The target was 5-carboxymethyl-2-hydroxymuconate isomerase from unclassified Armatimonadota.

Target sequence: MPHIILETTSDVVENQDIVDILEVLVAKLSSFESISPASIKAYHSLRHTWQIGEGGPHGFIHCEVAILSGRPEKLVQTITDGMYQALIQAFERSHQSGEAGITLELRQMEKATYRK

Starting minibinder sequence: DDDDDDDDYYWFYQYIQYVNRTINKKKEAIEDYESGIVQDERARKKLRRARRIFRFLYNFLKEKKNDSEEAKRAIAELEELLDILDRLLAQQ

A model of the two together, with the target as the first chain:
């Protein structure tokens, strides 16, 4: 049910560690109350062709975390912040060098239109 | 307010089962490496993966301060395995 969708450009140095990174991101998301480890699906998409706007880093790392809506806003912010910190730590080399932009978005799925 | 306590108990039990499954999945790679049969860089990478996830799980369980026997056993096992992994990975 929850999804972790990790997207990286092919120039990201941590791409060789993606299996480890996904495992840690699943463990981090599971650490928040009301999220069952068994329900999490995580996957990685590698981008071979991309373009960055002028003045930006050469590559990017973007993570979308999709969870069902209905949690208090403070908890949603806590999950978002915790997942972003875990993402930055997992991509520490890229973060330190600034060669890839690191972003995360938490998306809340509508209960009325979600089926499993 | 009492609903949060019930959810915490059930959720935490599921998390401990997840921790135990993770330990069991990684133990074979540690045992194989300790035996000396295969100690190449691929095997060492498996040890580093195990250490990374075990450190996360250990720190999380310690911060939760749950007094259940299941949590205490998982923390103790993670601590022992982390000591082994630190020793094995310090050898070159």
């Amino acid at each position: 049910m929850p999804h972790i969708i990790l997207e990286t450009t092919s120039d990201v140095v941590e791409n060789q560690d993606i299996v480890d990174i996904l495992e840690v991101l699943v463990a981090k998301l599971s650490s928040f109350e009301s999220i069952s480890p068994a329900s999490i699906k995580a996957y990685h998409s590698l981008r071979h062709t991309w373009q960055i706007g002028e003045g930006g880093p050469h590559g990017f790392i973007h993570c979308e975390v999709a969870i069902l809506s209905g949690r208090p806003e403070k908890l949603v912010q806590t999950i978002t912040d915790g997942m972003y910190q875990a993402l930055i730590q997992a991509f520490e080399r890229s973060h330190q060098s600034g060669e890839a932009g690191i972003t995360l978005e938490l998306r809340q799925m509508e209960k009325a239109t979600y089926r499993k | 307010d009492d609903d949060d306590d019930d959810d915490d108990y059930y959720w935490f039990y599921q998390y401990i089962q997840y921790v135990n499954r993770t330990i069991n999945k990684k133990k074979e790679a540690i045992e194989d490496y300790e035996s000396g049969i295969v100690q190449d860089e691929r095997a060492r990478k498996k040890l580093r993966r195990a250490r990374r996830i075990f450190r996360f799980l250990y720190n999380f369980l310690k911060e939760k301060k749950n007094d259940s026997e299941e949590a205490k056993r998982a923390i103790a096992e993670l601590e022992e395995l982390l000591d082994i992994l630190d020793r094995l990975l310090a050898q070159q």

All structures and binding effects described here were inferred by computation, not observed in experiments.

Predicted binding of the target improved greatly after the replacement F56D in the binder's second helix. The starting design had no reliably modelled position on the target, whereas this variant docked with D56 against target K28, forming a salt bridge. The charge pair probably helped to locate the helix. The variant became the parent sequence.

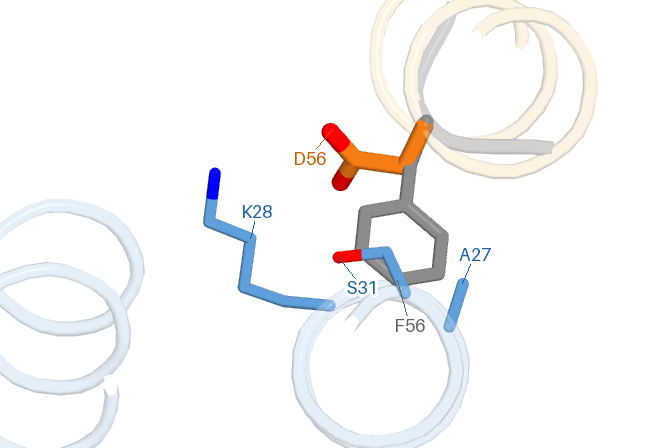
F56D with target A27, K28 and S31, showing the old side chain in gray, the new one in orange and target residues in blue. In every panel, a dashed line is a polar contact in that particular model; a bond that most other predictions lack is treated as absent in the text.

With K45Q and D56V swapped in, the binder ended up far weaker in prediction. Both replacements removed salt bridges from the second helix, that of K45 to target D17 and that of D56 to target K28. No dependable docking remained, although the loss could not be assigned to either change alone. The parent sequence was kept.

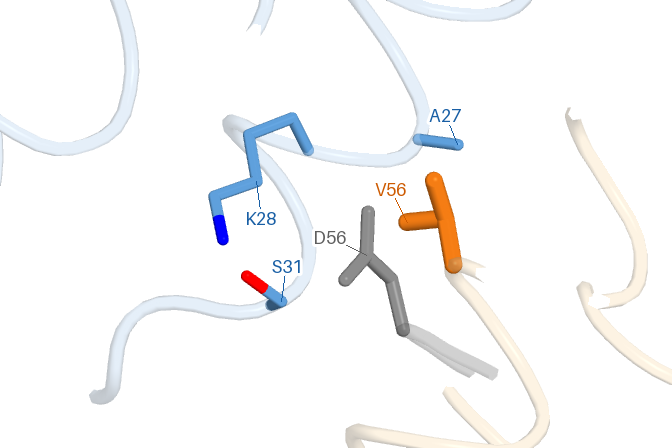
D56V beside target A27, K28 and S31.

The Y15N variant was predicted to bind much worse. Y15, in the binder's first helix, had rested against target S30 and P37, and with asparagine the binder's placement became uncertain. The shorter side chain probably could not reach across to this patch, and tyrosine was retained.

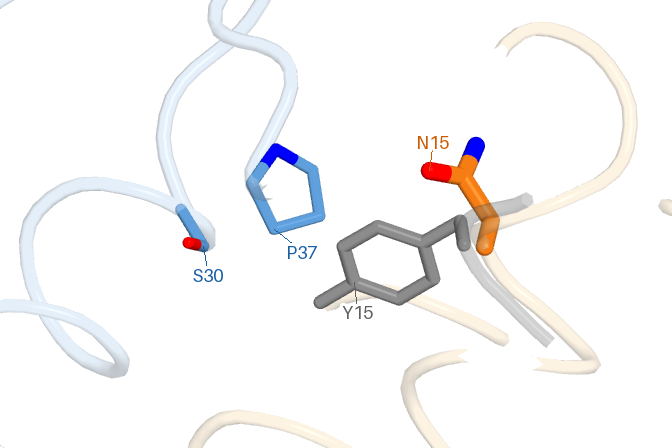
Y15N beside target S30 and P37.

The binder bearing R42A and D56V was expected to stick far less well than the parent sequence. R42, in the second helix, had made a hydrogen bond to target Q16 and a salt bridge to target D17, while D56 had paired with target K28. Losing polar anchors at two separate points may explain why no clear binding mode emerged.

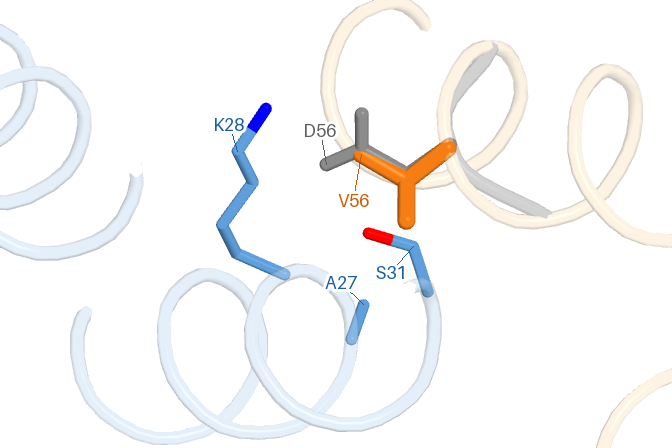
D56V, one of the paired replacements, with target A27, K28 and S31.

The computed result for D56E with F60Y was a large loss. In the parent sequence, D56 paired with target K28 and F60 lay against target S31. The replacements preserved the negative charge and the aromatic ring, yet the variant could not be placed with confidence. Either the longer acid or the added hydroxyl may have fitted poorly.

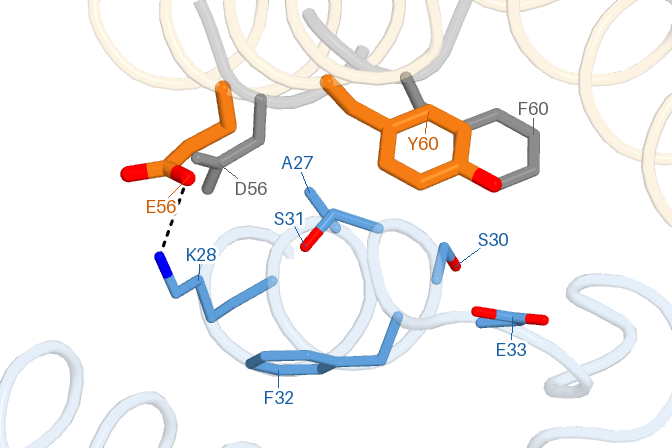
D56E and F60Y with target A27, K28 and S30 to E33.

Modelled binding after E41D remained comparable. Neither acid made a lasting contact with the target from this second-helix position. The neighbouring binder residue R42 gained packing against target Q16, with no evident benefit, and the parent sequence stayed as it was.

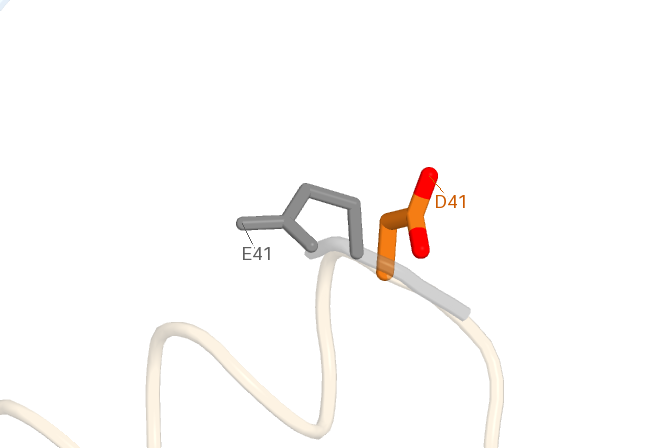
E41D, with no target residue near enough to be drawn.

Swapping in K46R and F60I gave a much weaker predicted binder. K46 had only grazed target D20, and R46 held no steady contact. I60 touched target K28 as well as S31, but the binder shifted. Its W11 met target E33 and S34, and its D8 came near the like charge of E33. Meanwhile, binder Y15 left target P37, Y18 lost its hydrogen bond to the target A27 backbone, and K25 lost its salt bridge to target E23. These disturbances probably outweighed the new packing.

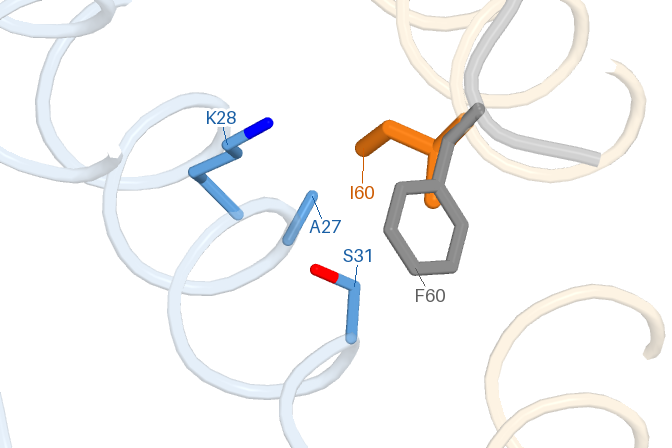
F60I with target A27, K28 and S31.

The D56N variant was computed to bind far worse, and it had no well-defined position on the target. Asparagine is close to aspartate in size but cannot form a salt bridge with target K28. This single replacement therefore suggested that the parent sequence, as it then stood, relied on the charge of D56.

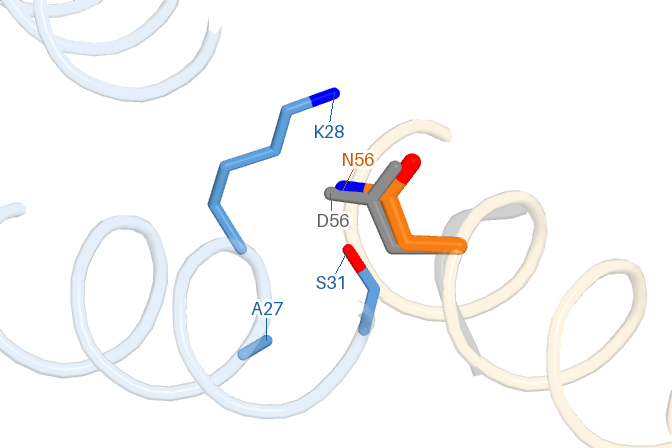
D56N beside target A27, K28 and S31.

The binder bearing Y18R and K26Q was predicted to hold the target much less well than the parent sequence. In the first helix, Y18 had covered target P37 and hydrogen-bonded to the target A27 backbone, while K26 had paired with target E23. No convincing complex formed, perhaps for want of the ring, the salt bridge or both.

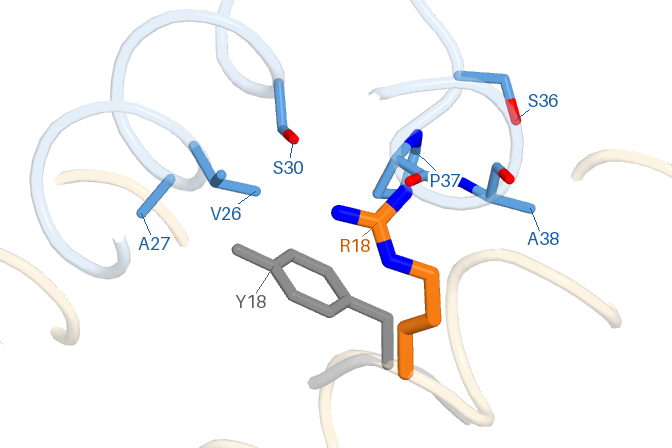
Y18R with target V26, A27, S30 and S36 to A38.

The binding prediction for R52G with F60W was a loss. R52 had lightly brushed target V24 and Q89, contacts that glycine gave up. W60 lay on target S31 as F60 had, and binder W11 and R42 gained packing on target I35 and Q16, respectively. The contacts did not readily explain the decline, though glycine may have destabilized the second helix.

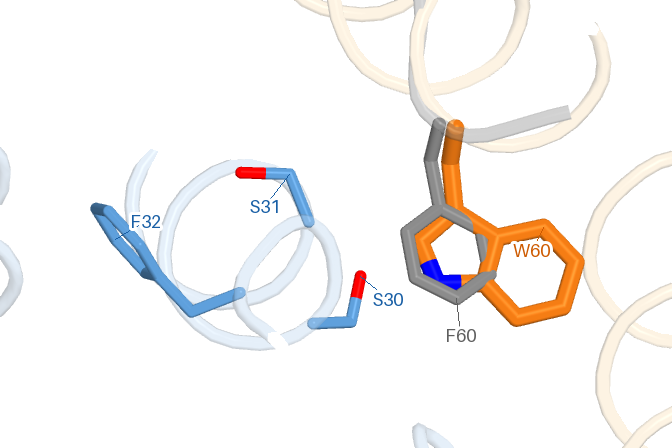
F60W with target S30, S31 and F32.

Predicted binding deteriorated sharply after R42H and K46A. H42 only just reached target D17, where arginine had formed a salt bridge along with a hydrogen bond to target Q16. A46 gave up a marginal contact with target D20. The larger chemical loss appeared to lie at position 42, but the variant did not separate the two effects.

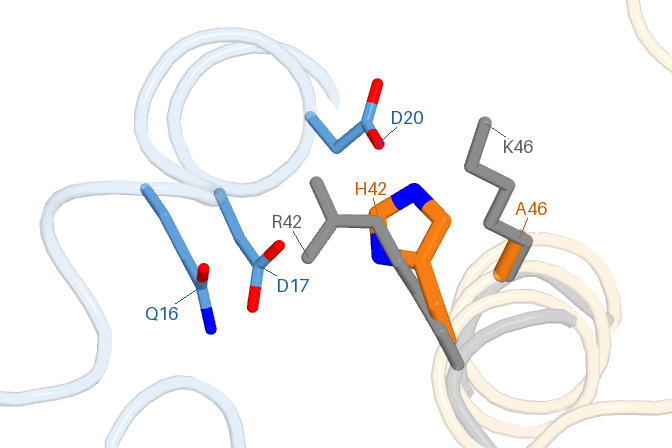
R42H and K46A with target Q16, D17 and D20.

With R49K swapped in, the binder ended up far weaker in the model, and its docking became unreliable. From the second helix, R49 had stretched across target D17, D20 and V24 and formed a salt bridge with D17. Lysine kept the charge, so the site probably needed something else that arginine offered, such as its reach or its broad, flat end.

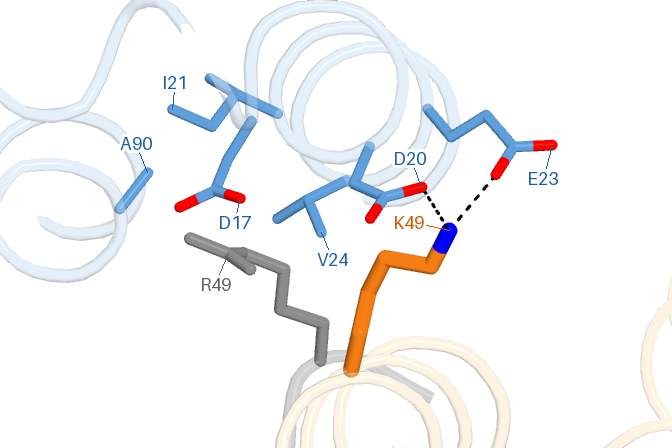
R49K with target D17, D20, I21, E23, V24 and A90.

The W11E variant was expected to bind about as well as the parent sequence. Both side chains leaned on target S36 from the first helix, which suggested that this loop contact did not require a large aromatic group. The replacement was not carried forward.

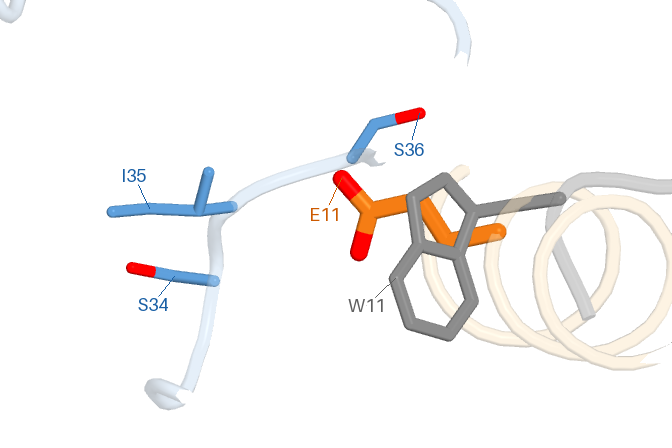
W11E beside target S34, I35 and S36.

The binder bearing Y15K and K45R was predicted to stick better than the parent sequence. Y15 had simply packed against target S30 and P37. K15 kept the P37 contact and hydrogen-bonded to the backbone of target S30, F32 and I35, where a helix gives way to a loop. Exposed carbonyl oxygens at such sites suit the ammonium group of lysine. R45 preserved the salt bridge to target D17, and binder Y18 exchanged its hydrogen bond to target A27 for packing. The new backbone bonds were a plausible source of the gain, but neither replacement was tested alone. Both entered the parent sequence.

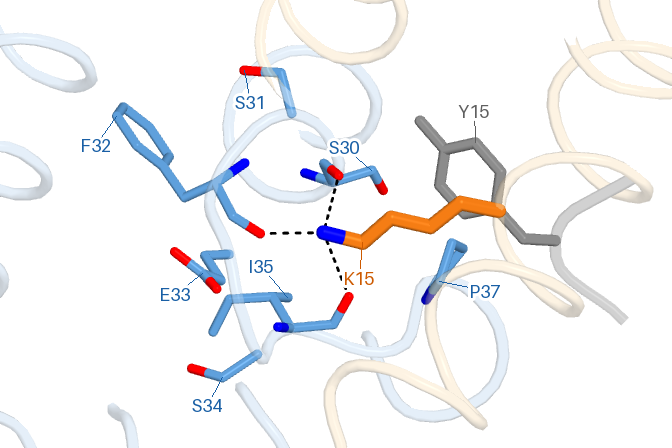
Y15K with target S30 to I35 and P37.

The computed verdict on K15E with D56S was a large loss. Glutamate could not donate the hydrogen bonds that K15 had made to the target backbone and would probably be repelled by its carbonyls. Serine also removed the salt bridge to target K28, and the variant found no settled binding position.

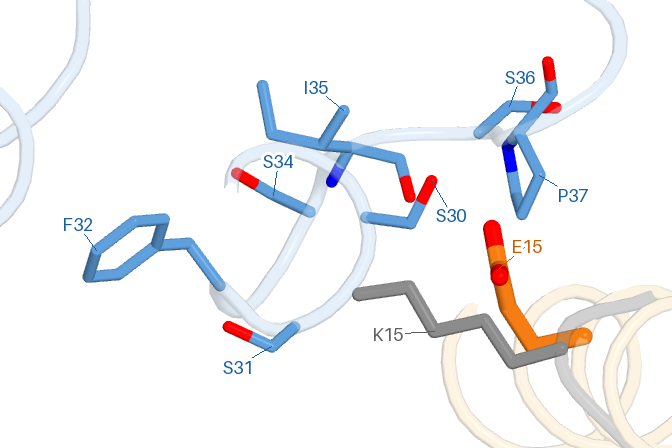
K15E with target S30 to F32 and S34 to P37.

Modelled binding deteriorated greatly after R49Q and I53L. Q49 still touched target D20 and V24 but lost both the packing and the salt bridge with D17. L53 met the same target residues as I53, namely E23, V24 and A27. Binder K26 gained a salt bridge to target D20, and R45 added contacts with target Q16 and D17, but these did not compensate. Poorer coverage by Q49 was a likely cause, although the altered branching at position 53 could also have mattered.

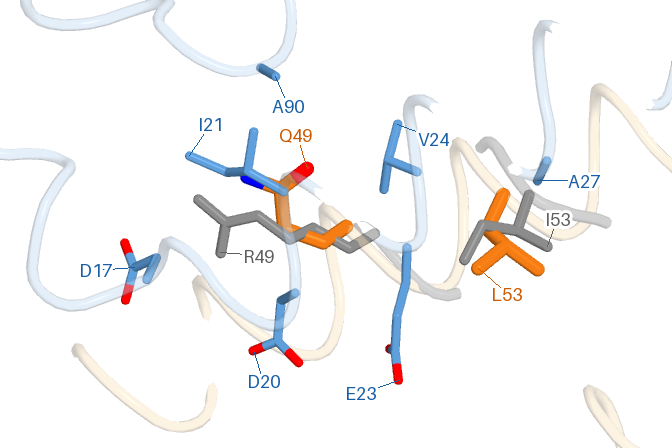
R49Q and I53L with target D17, D20, I21, E23, V24, A27 and A90.

Swapping in R55Q left predicted binding much like that of the parent sequence. Although position 55 adjoined D56 in the binder's second helix, neither side chain steadily engaged the target, and arginine was kept.

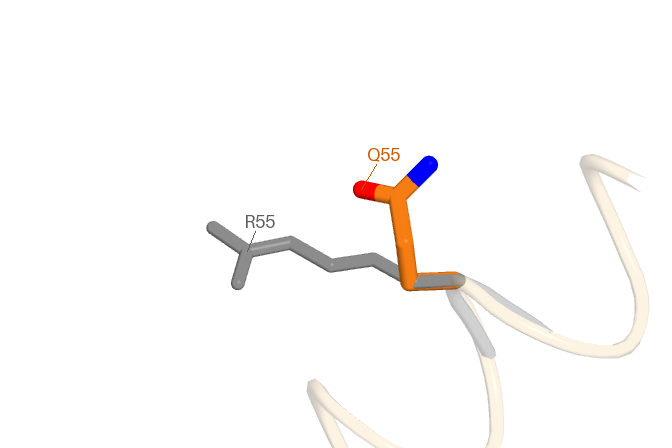
R55Q, with no target residue within drawing distance.

The R49Y variant was predicted to bind better. Tyrosine kept the packing on target D17, D20 and V24, extended it to I21, and replaced the salt bridge to D17 with a hydrogen bond. Elsewhere, binder Y18 regained its bond to the target A27 backbone, K26 paired with target D20, and R45 settled against target D17. Taken with the lysine and glutamine variants, this suggested that a large, flat, hydrogen-bonding side chain mattered more here than positive charge. Y49 joined the parent sequence.

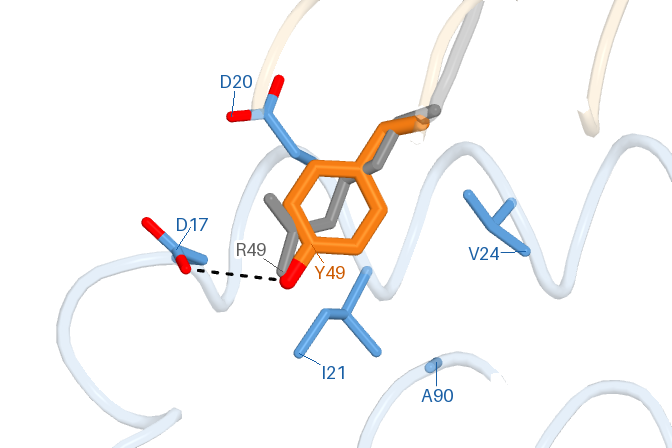
R49Y with target D17, D20, I21, V24 and A90.

The binder bearing R52L and D56V was expected to stick better than the parent sequence. R52 had touched target Q89 and bonded to its backbone, whereas L52 lay against target V24 and Q89. V56 traded the salt bridge for packing on target A27 and K28. Binder Y49 moved its hydrogen bond from target D17 to the A90 backbone and left V24, while binder I53 left target A27. The new nonpolar residues thus took over surface that their neighbours vacated. D56V had earlier appeared in variants that fared very poorly, so its effect probably depended on context, with L52 or the intervening replacements making the salt bridge dispensable. Both replacements were kept.

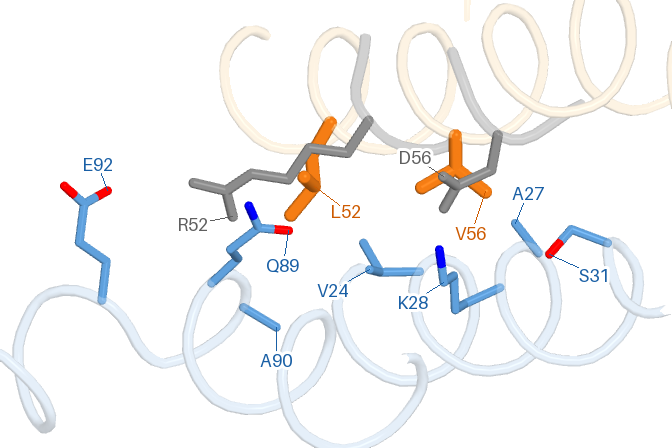
R52L and D56V with target V24, A27, K28, S31, Q89, A90 and E92.

This variant was the best overall, with a confidently modelled interface and far better predicted binding than the starting design. It differed from the start by Y15K, K45R, R49Y, R52L and F56V.

Final sequence: DDDDDDDDYYWFYQKIQYVNRTINKKKEAIEDYESGIVQDERARRKLRYARLIFRVLYNFLKEKKNDSEEAKRAIAELEELLDILDRLLAQQ

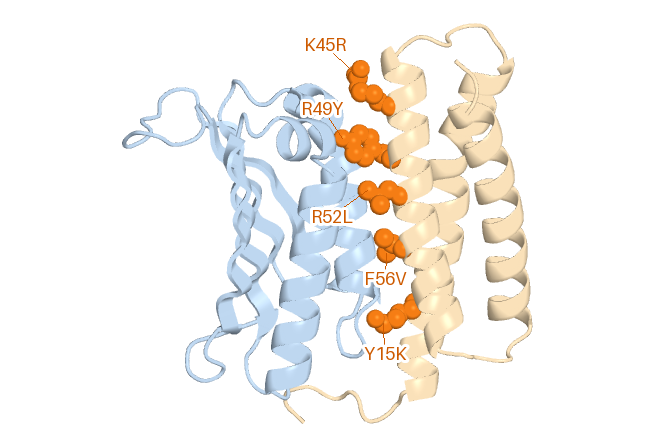
The final complex, with the target in pale blue, the binder in pale orange and side chains that differ from the start as orange spheres.

For this target, the predictions favored a binder that engaged it through two helices. On the first, position 15 suited a lysine able to reach the backbone of target S30, F32 and I35, while Y18 supplied a ring against target V26, A27, S30 and P37. Binder W11 and Q14 met target S36, with position 11 also tolerating glutamate. The acidic stripe of target D17, D20 and E23 was matched by positive side chains at binder positions 25, 26, 45 and 46. On the second helix, position 49 did best with tyrosine, followed along the helix by nonpolar L52, I53, V56 and F60 over the target surface from E23 to S31.

The predictions disfavored asparagine at binder position 15, lysine at 49, and removal of the charge at 56 before the rest of the interface had been reinforced. Paired replacements also argued, less directly, against an acid at 15, glutamine at 49, glycine at 52, replacing Y18, R42 or F60, and neutralizing the positive residues facing the target's acidic stripe. The replacements at binder positions 41 and 55, which made no lasting contact, offered no predicted benefit.